# A minibinder against the transcriptional repressor MraZ

The target was the division/cell wall cluster transcriptional repressor MraZ from Rhodobacterales, or possibly one domain of it: MTRRRFIGEEHLKVDAKGRMSIPAPFRRVLDAGDPDRESGSMPSMVIVQEDTRKDCLQCYTVEAMQEIQEMVEEMPLGSDEQKVMEQIYFMGATELTIDDTGRIVLSAKLRDKIGVTPNSELVLAGAGKNFRIWRPEAYQAEQVDTVKEWLDAQPKDFDPRSLLQEMQKQRRQRDAGGEA

The starting design was a 93-residue minibinder: MLELLIELAQAQLKEAKTKLVIARARARLAAAQAEYRRVPKGSPRAKDLAGAIQRLKKMIELAQFFLARAQRRVRRVKRQIADVLTGGGSSSS

Backbone model:
């Protein structure tokens, strides 16, 4: 297992000035995703709002954001689609460096984008190459309740694991088990 | 060695692309600043231009952030190639 991913969810508080801790597992992913930073410096992240209609911020590793920006640069030059993607991933992007105590300051502008009030709670939810910052009520409505509704609509014998690439996991188990 | 040469070419391309992004953003910034000086202060256009200027400055700052990383990667890969040529390349001199 050589790839690092943002996984899980964390409930935490943001103070009146917008300071918040980044969980240690997420900091390790950010660290691995910023290998070309100045020696001895703390890792950075890049924050965007991919959909301005939703109260959610996306926080990418430096390497993951570089990959996205390269794809945007390869879109048809001057197209309306490229201009939209430039606004999201270049002009609308904010880089932040984690301080030496593992915290960031979420600016007032970023807090306003997702409706975060002083001294409130946030949900940080891992989504693989990025993690997302939500207000708790938005997270509940957009992620938890939506998933429940989707599952409730499936046949009673539906196994959500059928959506996964189970064969890769089973192949690893077979390869390891072949020694037994 | 071939893998290191490929990595160097990729890193140098990334550096060049990032320099181009910066150059284009600086040109857009200069044009926006020139127009801002020509429009009536306090007009709706002046407000739009002020916003665009701040976004372009931020875009340049972000691109410089990535440029520094691209340059460090180029230097790191060049050092790795030099190490192979002096330590693993049977330097007989």
């Amino acid at each position: 297992m050589t790839r690092r991913r943002f996984i899980g969810e964390e409930h935490l508080k943001v103070d009146a000035k917008g300071r918040m801790s980044i969980p240690a597992p997420f900091r390790r992913v950010l660290d691995a995703g910023d290998p070309d930073r100045e020696s001895g410096s703390m890792p950075s992240m890049v924050i965007v709002q991919e959909d301005t209609r939703k109260d959610c911020l996306q926080c990418y590793t430096v390497e993951a954001m570089q990959e996205i920006q390269e794809m945007v640069e390869e879109m048809p030059l001057g197209s309306d689609e490229q201009k939209v993607m430039e606004q999201i991933y270049f002009m609308g992007a904010t880089e932040l460096t984690i301080d030496d105590t593992g915290r960031i300051v979420l600016s007032a502008k970023l807090r306003d984008k997702i409706g975060v009030t002083p001294n409130s709670e946030l949900v940080l939810a891992g989504a693989g190459k990025n993690f997302r910052i939500w207000r708790p009520e938005a997270y509940q409505a957009e992620q938890v309740d939506t998933v429940k509704e989707w599952l409730d609509a499936q046949p009673k014998d539906f196994d959500p694991r059928s959506l996964l690439q189970e064969m890769q996991k089973q192949r690893r188990q077979r390869d390891a088990g072949g020694e037994a | 060695m071939l893998e290191l040469l490929i990595e160097l070419a990729q890193a140098q391309l990334k550096e060049a692309k990032t320099k181009l992004v910066i150059a284009r953003a600086r040109a857009r910034l200069a044009a926006a600043q020139a127009e801002y000086r020509r429009v009536p202060k306090g007009s709706p256009r002046a407000k739009d231009l002020a916003g665009a200027i701040q976004r372009l400055k931020k875009m340049i700052e972000l691109a410089q952030f990535f440029l520094a990383r691209a340059q460090r990667r180029v230097r790191r890969v060049k050092r790795q190639i030099a190490d192979v040529l002096t330590g693993g390349g049977s330097s007989s001199s």

## The site

The target offered an acidic loop around Asp34 and Asp36, a helical stretch from Val62 to Glu74, and a patch running from Glu86 through Phe90 and Met91 to Glu95 on a strand. Binder helix 2 made most of the starting contacts, while helix 1 added salt bridges from Lys14 and Arg28. All structures were computed, and each effect came from comparing predicted interfaces, not from measurement.

## Helix 2 at the target's acidic loop and Val62

With lysine in place of the binder's Arg69, the complex was predicted to form about as readily as before. Arginine had paired with the target's Asp34 and rested against Asp36 and Arg37. Lysine kept the salt bridge and traded the other contacts for the target's Val62 and a hydrogen bond to Ser44, perhaps an even exchange. The starting sequence remained the working design.

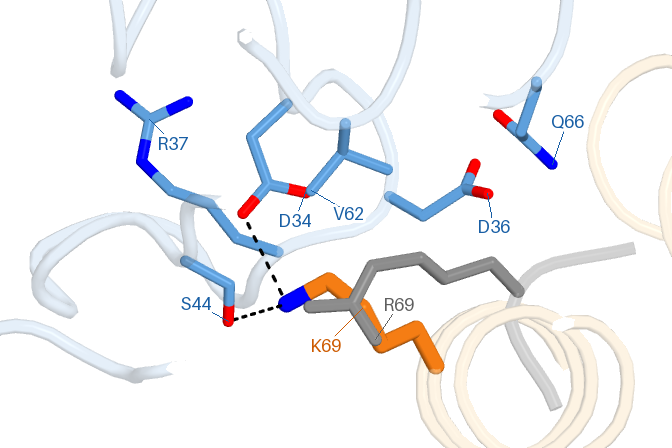
Lysine (orange) in place of binder Arg69 (gray), with target residues in blue, including Asp34, Asp36 and Ser44. In every panel, a dashed line is a polar contact in that particular model; the text follows the consensus of the predictions, so the two can differ.

Predicted binding with proline in place of the binder's Phe66 was far worse than that of the working design. The ring had lain against the target's Val62, Met65 and Gln66, and the mutant could not be placed reliably. Proline removes that broad surface and lacks the backbone NH a helix needs, so either loss could have been responsible.

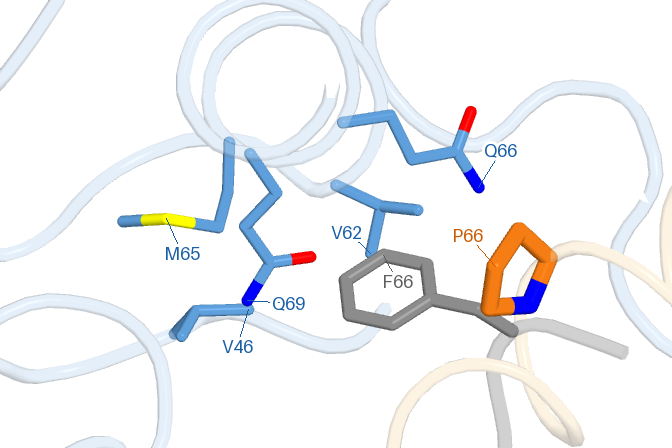
Proline in place of binder Phe66, with target Val62, Met65 and Gln66.

For arginine in place of the binder's Phe65, the model expected binding to fall. Phenylalanine had contacted the target's Ser44, Val62 and Glu95, whereas the mutant had no dependable binding geometry. Although Glu95 offered an opposite charge, a flexible, charged chain was apparently a poor substitute for the flat ring.

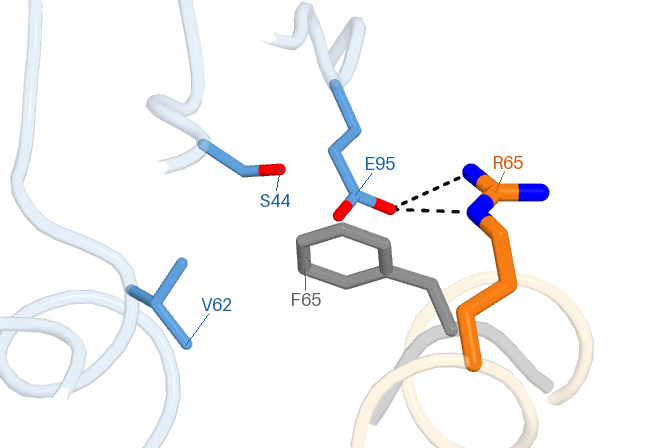
Arginine in place of binder Phe65, with target Ser44, Val62 and Glu95.

## Around the target's Phe90

With glutamine in place of the binder's Lys58, binding was likely to be better. Lysine had only grazed the target's Met91 and Ala93, and glutamine only grazed Met91, while binder Leu62 gained a contact with Ala93. Removing a charge beside nonpolar residues may have helped, though these faint contacts explained little. This mutant became the working design.

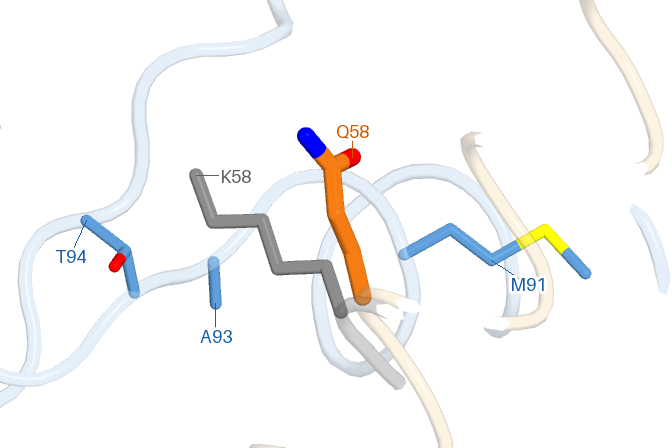
Glutamine in place of binder Lys58, with target Met91, Ala93 and Thr94.

Valine in place of the binder's Met59 was a likely setback. Methionine had reached the target's Glu86, Phe90 and Met91. The shorter valine missed Glu86, and binder Phe66 lost touch with the target's Gln69. Reach seemed to matter in this setting, so methionine stayed.

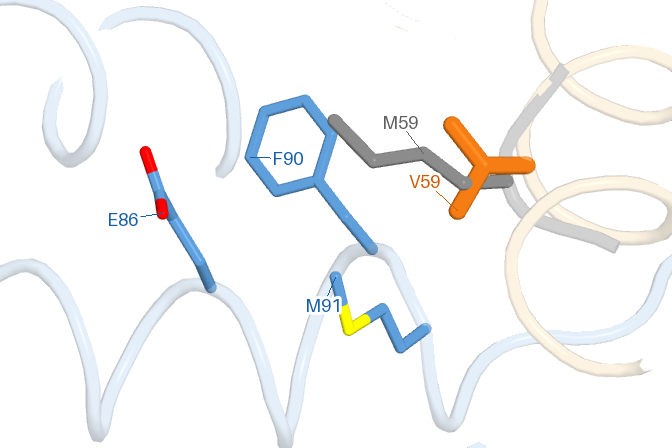
Valine in place of binder Met59, with target Glu86, Phe90 and Met91.

With tryptophan in place of the binder's Leu62, the complex was predicted to form more readily. Leucine had touched the target's Ala93 and Glu95. Tryptophan kept both, extended to Val46, Gln69 and Phe90, and hydrogen-bonded to the Phe90 backbone. Its large indole ring, which carries an NH donor, probably filled space that leucine had left open.

The swap was carried forward, although binder Arg28 lost its salt bridge to the target's Glu86, and binder Met59 now touched only Phe90.

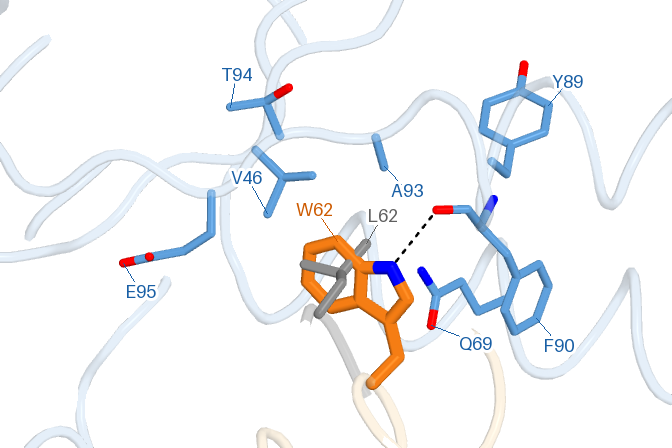
Tryptophan in place of binder Leu62, with target Val46, Gln69, Phe90, Ala93 and Glu95.

## Along both binder helices

Predicted binding with glutamate in place of the binder's Asp48 was on par with that of the working design. Neither side chain made a lasting contact with the target, and the charge was unchanged, so the extra length presumably had nothing to act on. Aspartate stayed.

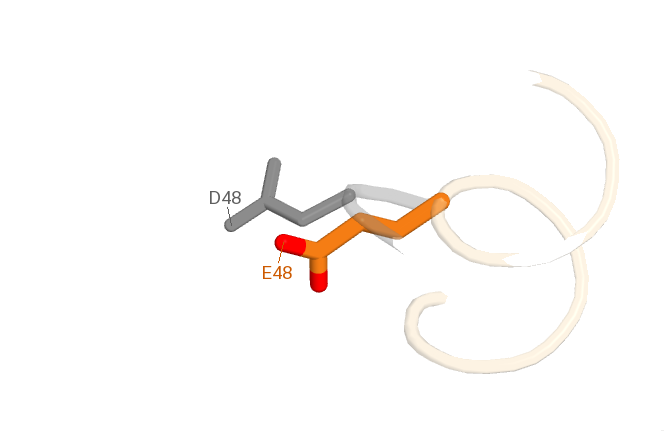
Glutamate in place of binder Asp48, with no target residue near enough to draw.

For lysine in place of the binder's Arg69, now alongside Gln58 and Trp62, the model expected binding to fall. Lysine retained the target's Asp34, Asp36 and Val62 but lost Arg37. Unlike the earlier lysine mutant, it gained nothing in return, since arginine already reached Val62 here and no bond to Ser44 appeared. That may be why the same swap fared differently.

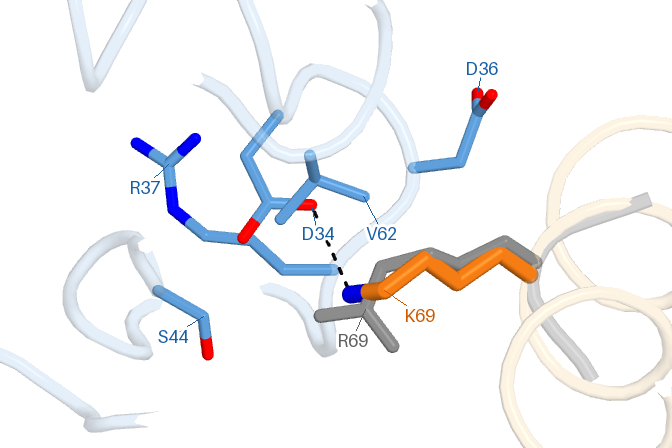
Lysine in place of binder Arg69, with target Asp34, Asp36, Arg37 and Val62.

With histidine in place of the binder's Lys14 and proline in place of its Met59, binding was likely to be far poorer. Histidine exchanged a salt bridge to the target's Glu70 for hydrogen bonds to Gln66 and Glu70. Proline still touched Phe90 and added Met91, while binder Arg24 and Arg28 gained salt bridges. These contacts did not account for the drop. Proline straining helix 2 was a plausible cause, but neither swap was tested alone.

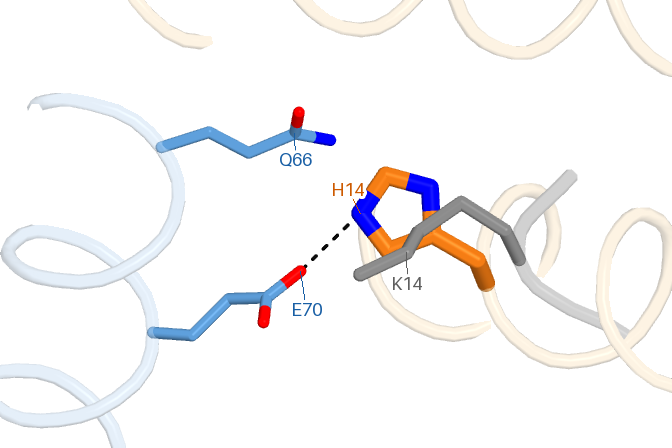
Histidine in place of binder Lys14, one of the paired swaps, with target Gln66 and Glu70.

Valine in place of the binder's Met59, this time next to Trp62, was likely a wash. Both residues lay against the target's Phe90, and binder Arg28 picked up the target's Leu77. Methionine no longer reached Glu86 in this working design, so shortening it probably cost less than before. The swap was not kept.

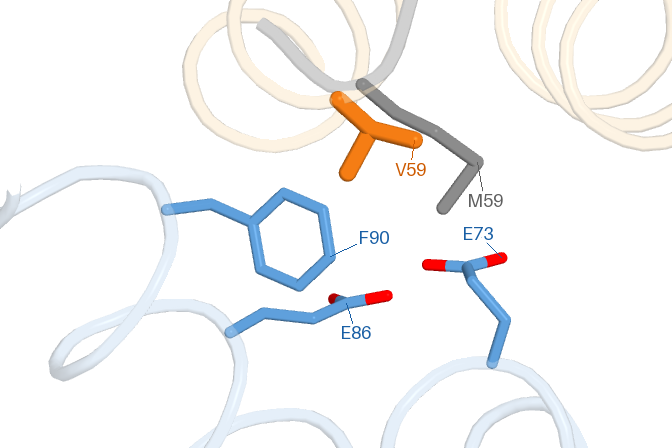
Valine in place of binder Met59, with target Glu73, Glu86 and Phe90.

With proline in place of the binder's Ala68, the complex was predicted to form about as readily. Neither residue engaged the target consistently. Proline usually disturbs a helix, so this tolerance deserved caution: it said little about the stability of the binder itself. Alanine was retained.

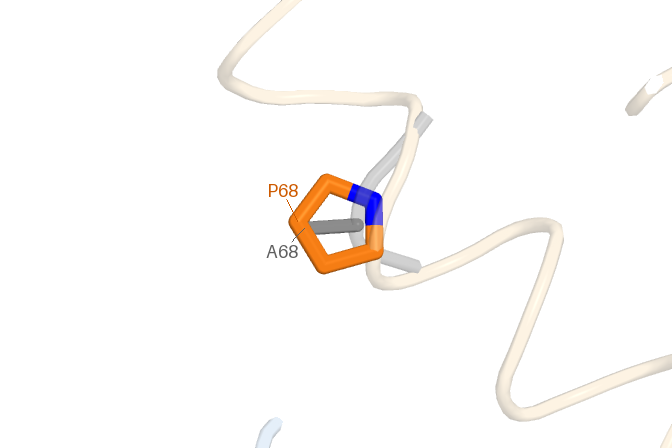
Proline in place of binder Ala68, with no target residue within drawing range.

## The target's Val62, Phe90 and Glu95

Predicted binding with tyrosine in place of the binder's Phe65 matched that of the working design. Both rings sat against the target's Val62 and Glu95. The added hydroxyl found no new partner, which suggested that the ring did the work. Phenylalanine stayed.

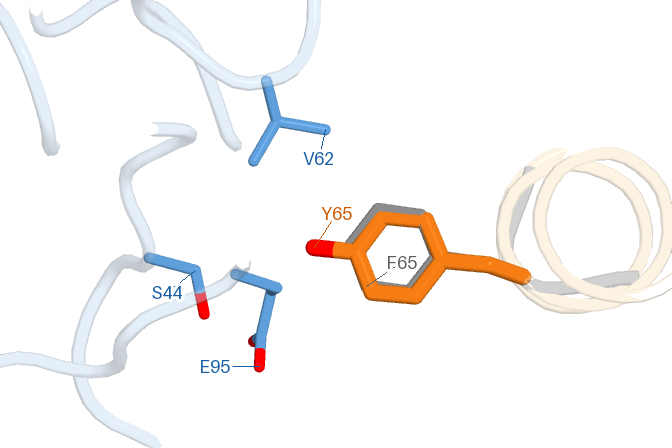
Tyrosine in place of binder Phe65, with target Ser44, Val62 and Glu95.

For alanine in place of the binder's Met59, the model expected binding to hold. Even a methyl group preserved the contact with the target's Phe90. With Trp62 also covering that ring, the rest of the methionine seemed dispensable, but the working design was unchanged.

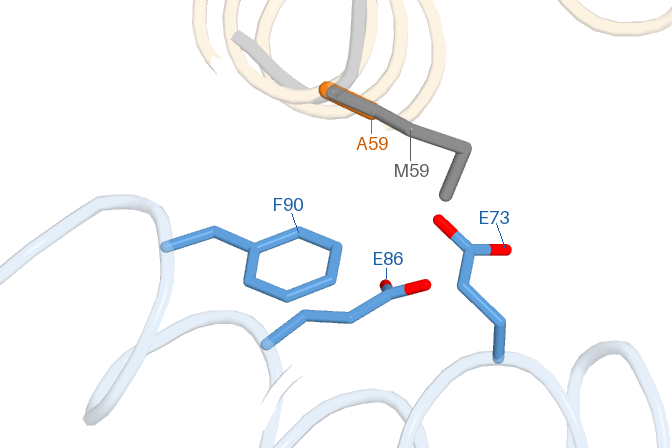
Alanine in place of binder Met59, with target Glu73, Glu86 and Phe90.

With valine in place of the binder's Phe65, binding was likely to be poorer. Valine lost the target's Val62 and only brushed Glu95. New contacts elsewhere, including a salt bridge from binder Arg69 to Glu95, did not make up for it. Taken with the arginine and tyrosine mutants, this pointed to a need for an aromatic ring, beyond mere hydrophobicity.

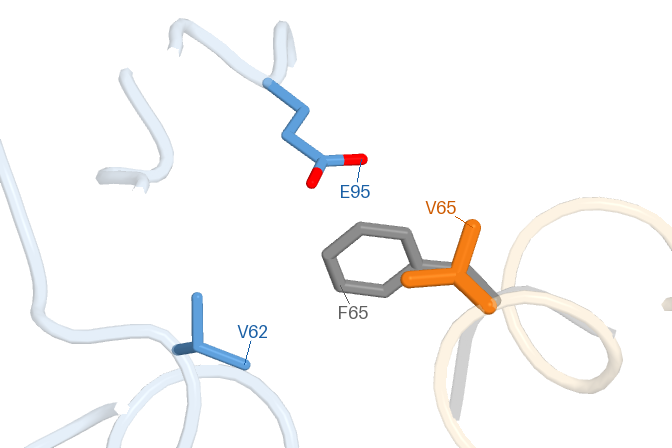
Valine in place of binder Phe65, with target Val62 and Glu95.

Glutamine in place of the binder's Met59 likely made little difference. It leaned on the target's Phe90 as methionine had, and binder Arg28 again reached the target's Leu77. The position evidently accepted a polar side chain too, though this one was not adopted.

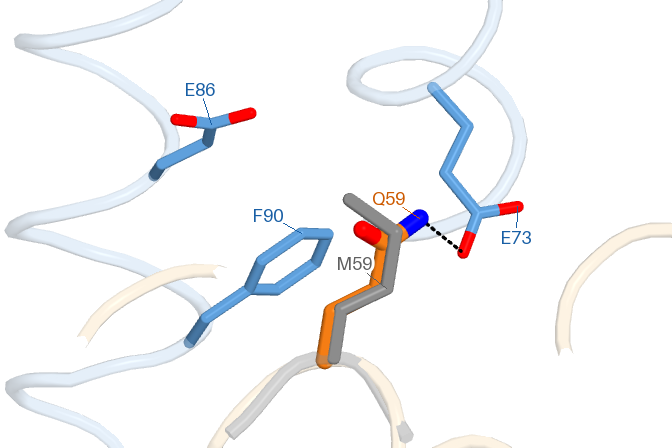
Glutamine in place of binder Met59, with target Glu73, Glu86 and Phe90.

## The target's glutamates and acidic loop

With glutamine in place of the binder's Lys14, the complex was predicted to form as readily as the working design's. The salt bridge to the target's Glu70 became a hydrogen bond, and binder Lys17, a helical turn away, formed its own bridge to Glu70. That neighbor may have covered for the missing charge. Lys14 stayed.

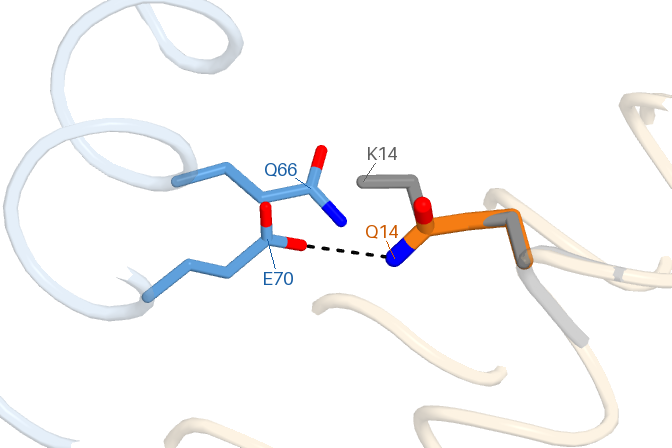
Glutamine in place of binder Lys14, with target Gln66 and Glu70.

Predicted binding with isoleucine in place of the binder's Val21 and valine in place of its Met59 was better than that of the working design. Position 21 still lay against the target's Glu73, and position 59 against Phe90. Binder Lys17, however, now rested on the target's Glu70 and formed salt bridges with Glu70 and Glu74.

Val59 alone had been neutral in this background, which pointed to Ile21, by itself or in combination. Its extra carbon may have seated helix 1 more favorably against the glutamates. Both swaps entered the working design.

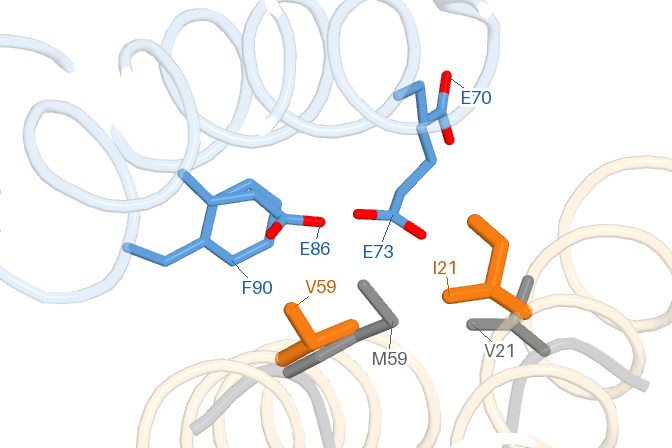
Isoleucine in place of binder Val21 and valine in place of binder Met59, with target Glu70, Glu73 and Phe90.

For aspartate in place of the binder's Arg69, the model expected binding to fall sharply. Arginine had bridged to the target's Asp34 and touched Asp36, Arg37 and Val62, whereas the mutant yielded no trustworthy arrangement. A short, negative side chain would forfeit that reach and probably repel the loop's aspartates. Arginine stayed.

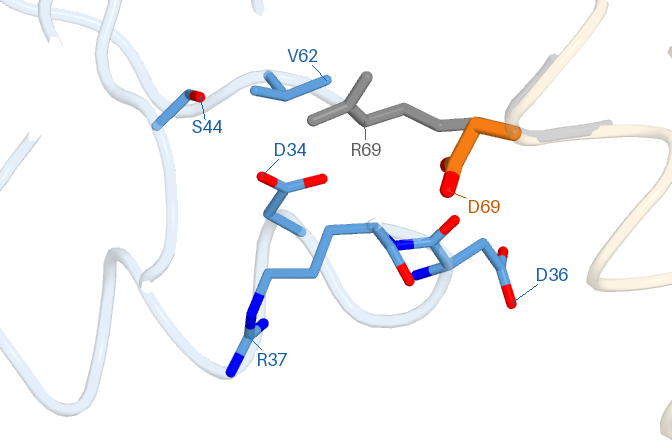
Aspartate in place of binder Arg69, overlaid on the working design's pose, with target Asp34, Asp36 and Arg37.

## The whole interface

The best design carried Ile21, Gln58, Val59 and Trp62. It had a confidently modelled interface and was predicted to bind far better than the start.

Its sequence was: MLELLIELAQAQLKEAKTKLIIARARARLAAAQAEYRRVPKGSPRAKDLAGAIQRLKQVIEWAQFFLARAQRRVRRVKRQIADVLTGGGSSSS

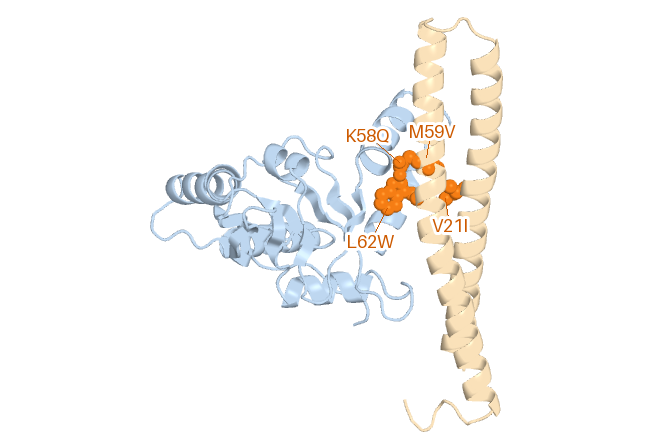
The final complex, with the target pale blue, the binder pale orange and the side chains that differ from the start as orange spheres.

The predictions favored an aromatic core on binder helix 2: tryptophan at 62 against the target's Val46 and Phe90, and phenylalanine or tyrosine at 65 against its Val62 and Glu95. Binder Phe66 sat alongside, though only proline was tried there. Glutamine was preferred to lysine at 58, and once Trp62 was present, position 59 accepted methionine, valine, alanine or glutamine.

Around that core, the modelled interface matched positive binder residues to target acids. Arginine was the preferred residue at 69, facing Asp34, with the untested Arg76 pairing with Asp36. On helix 1, Lys14, Lys17 and Arg24 met the target's Glu70, Glu74 and Glu73, with Ile21 the favored nonpolar residue among them. The predictions argued against a negative charge at binder position 69, valine or arginine at 65, and proline on the contact face of helix 2.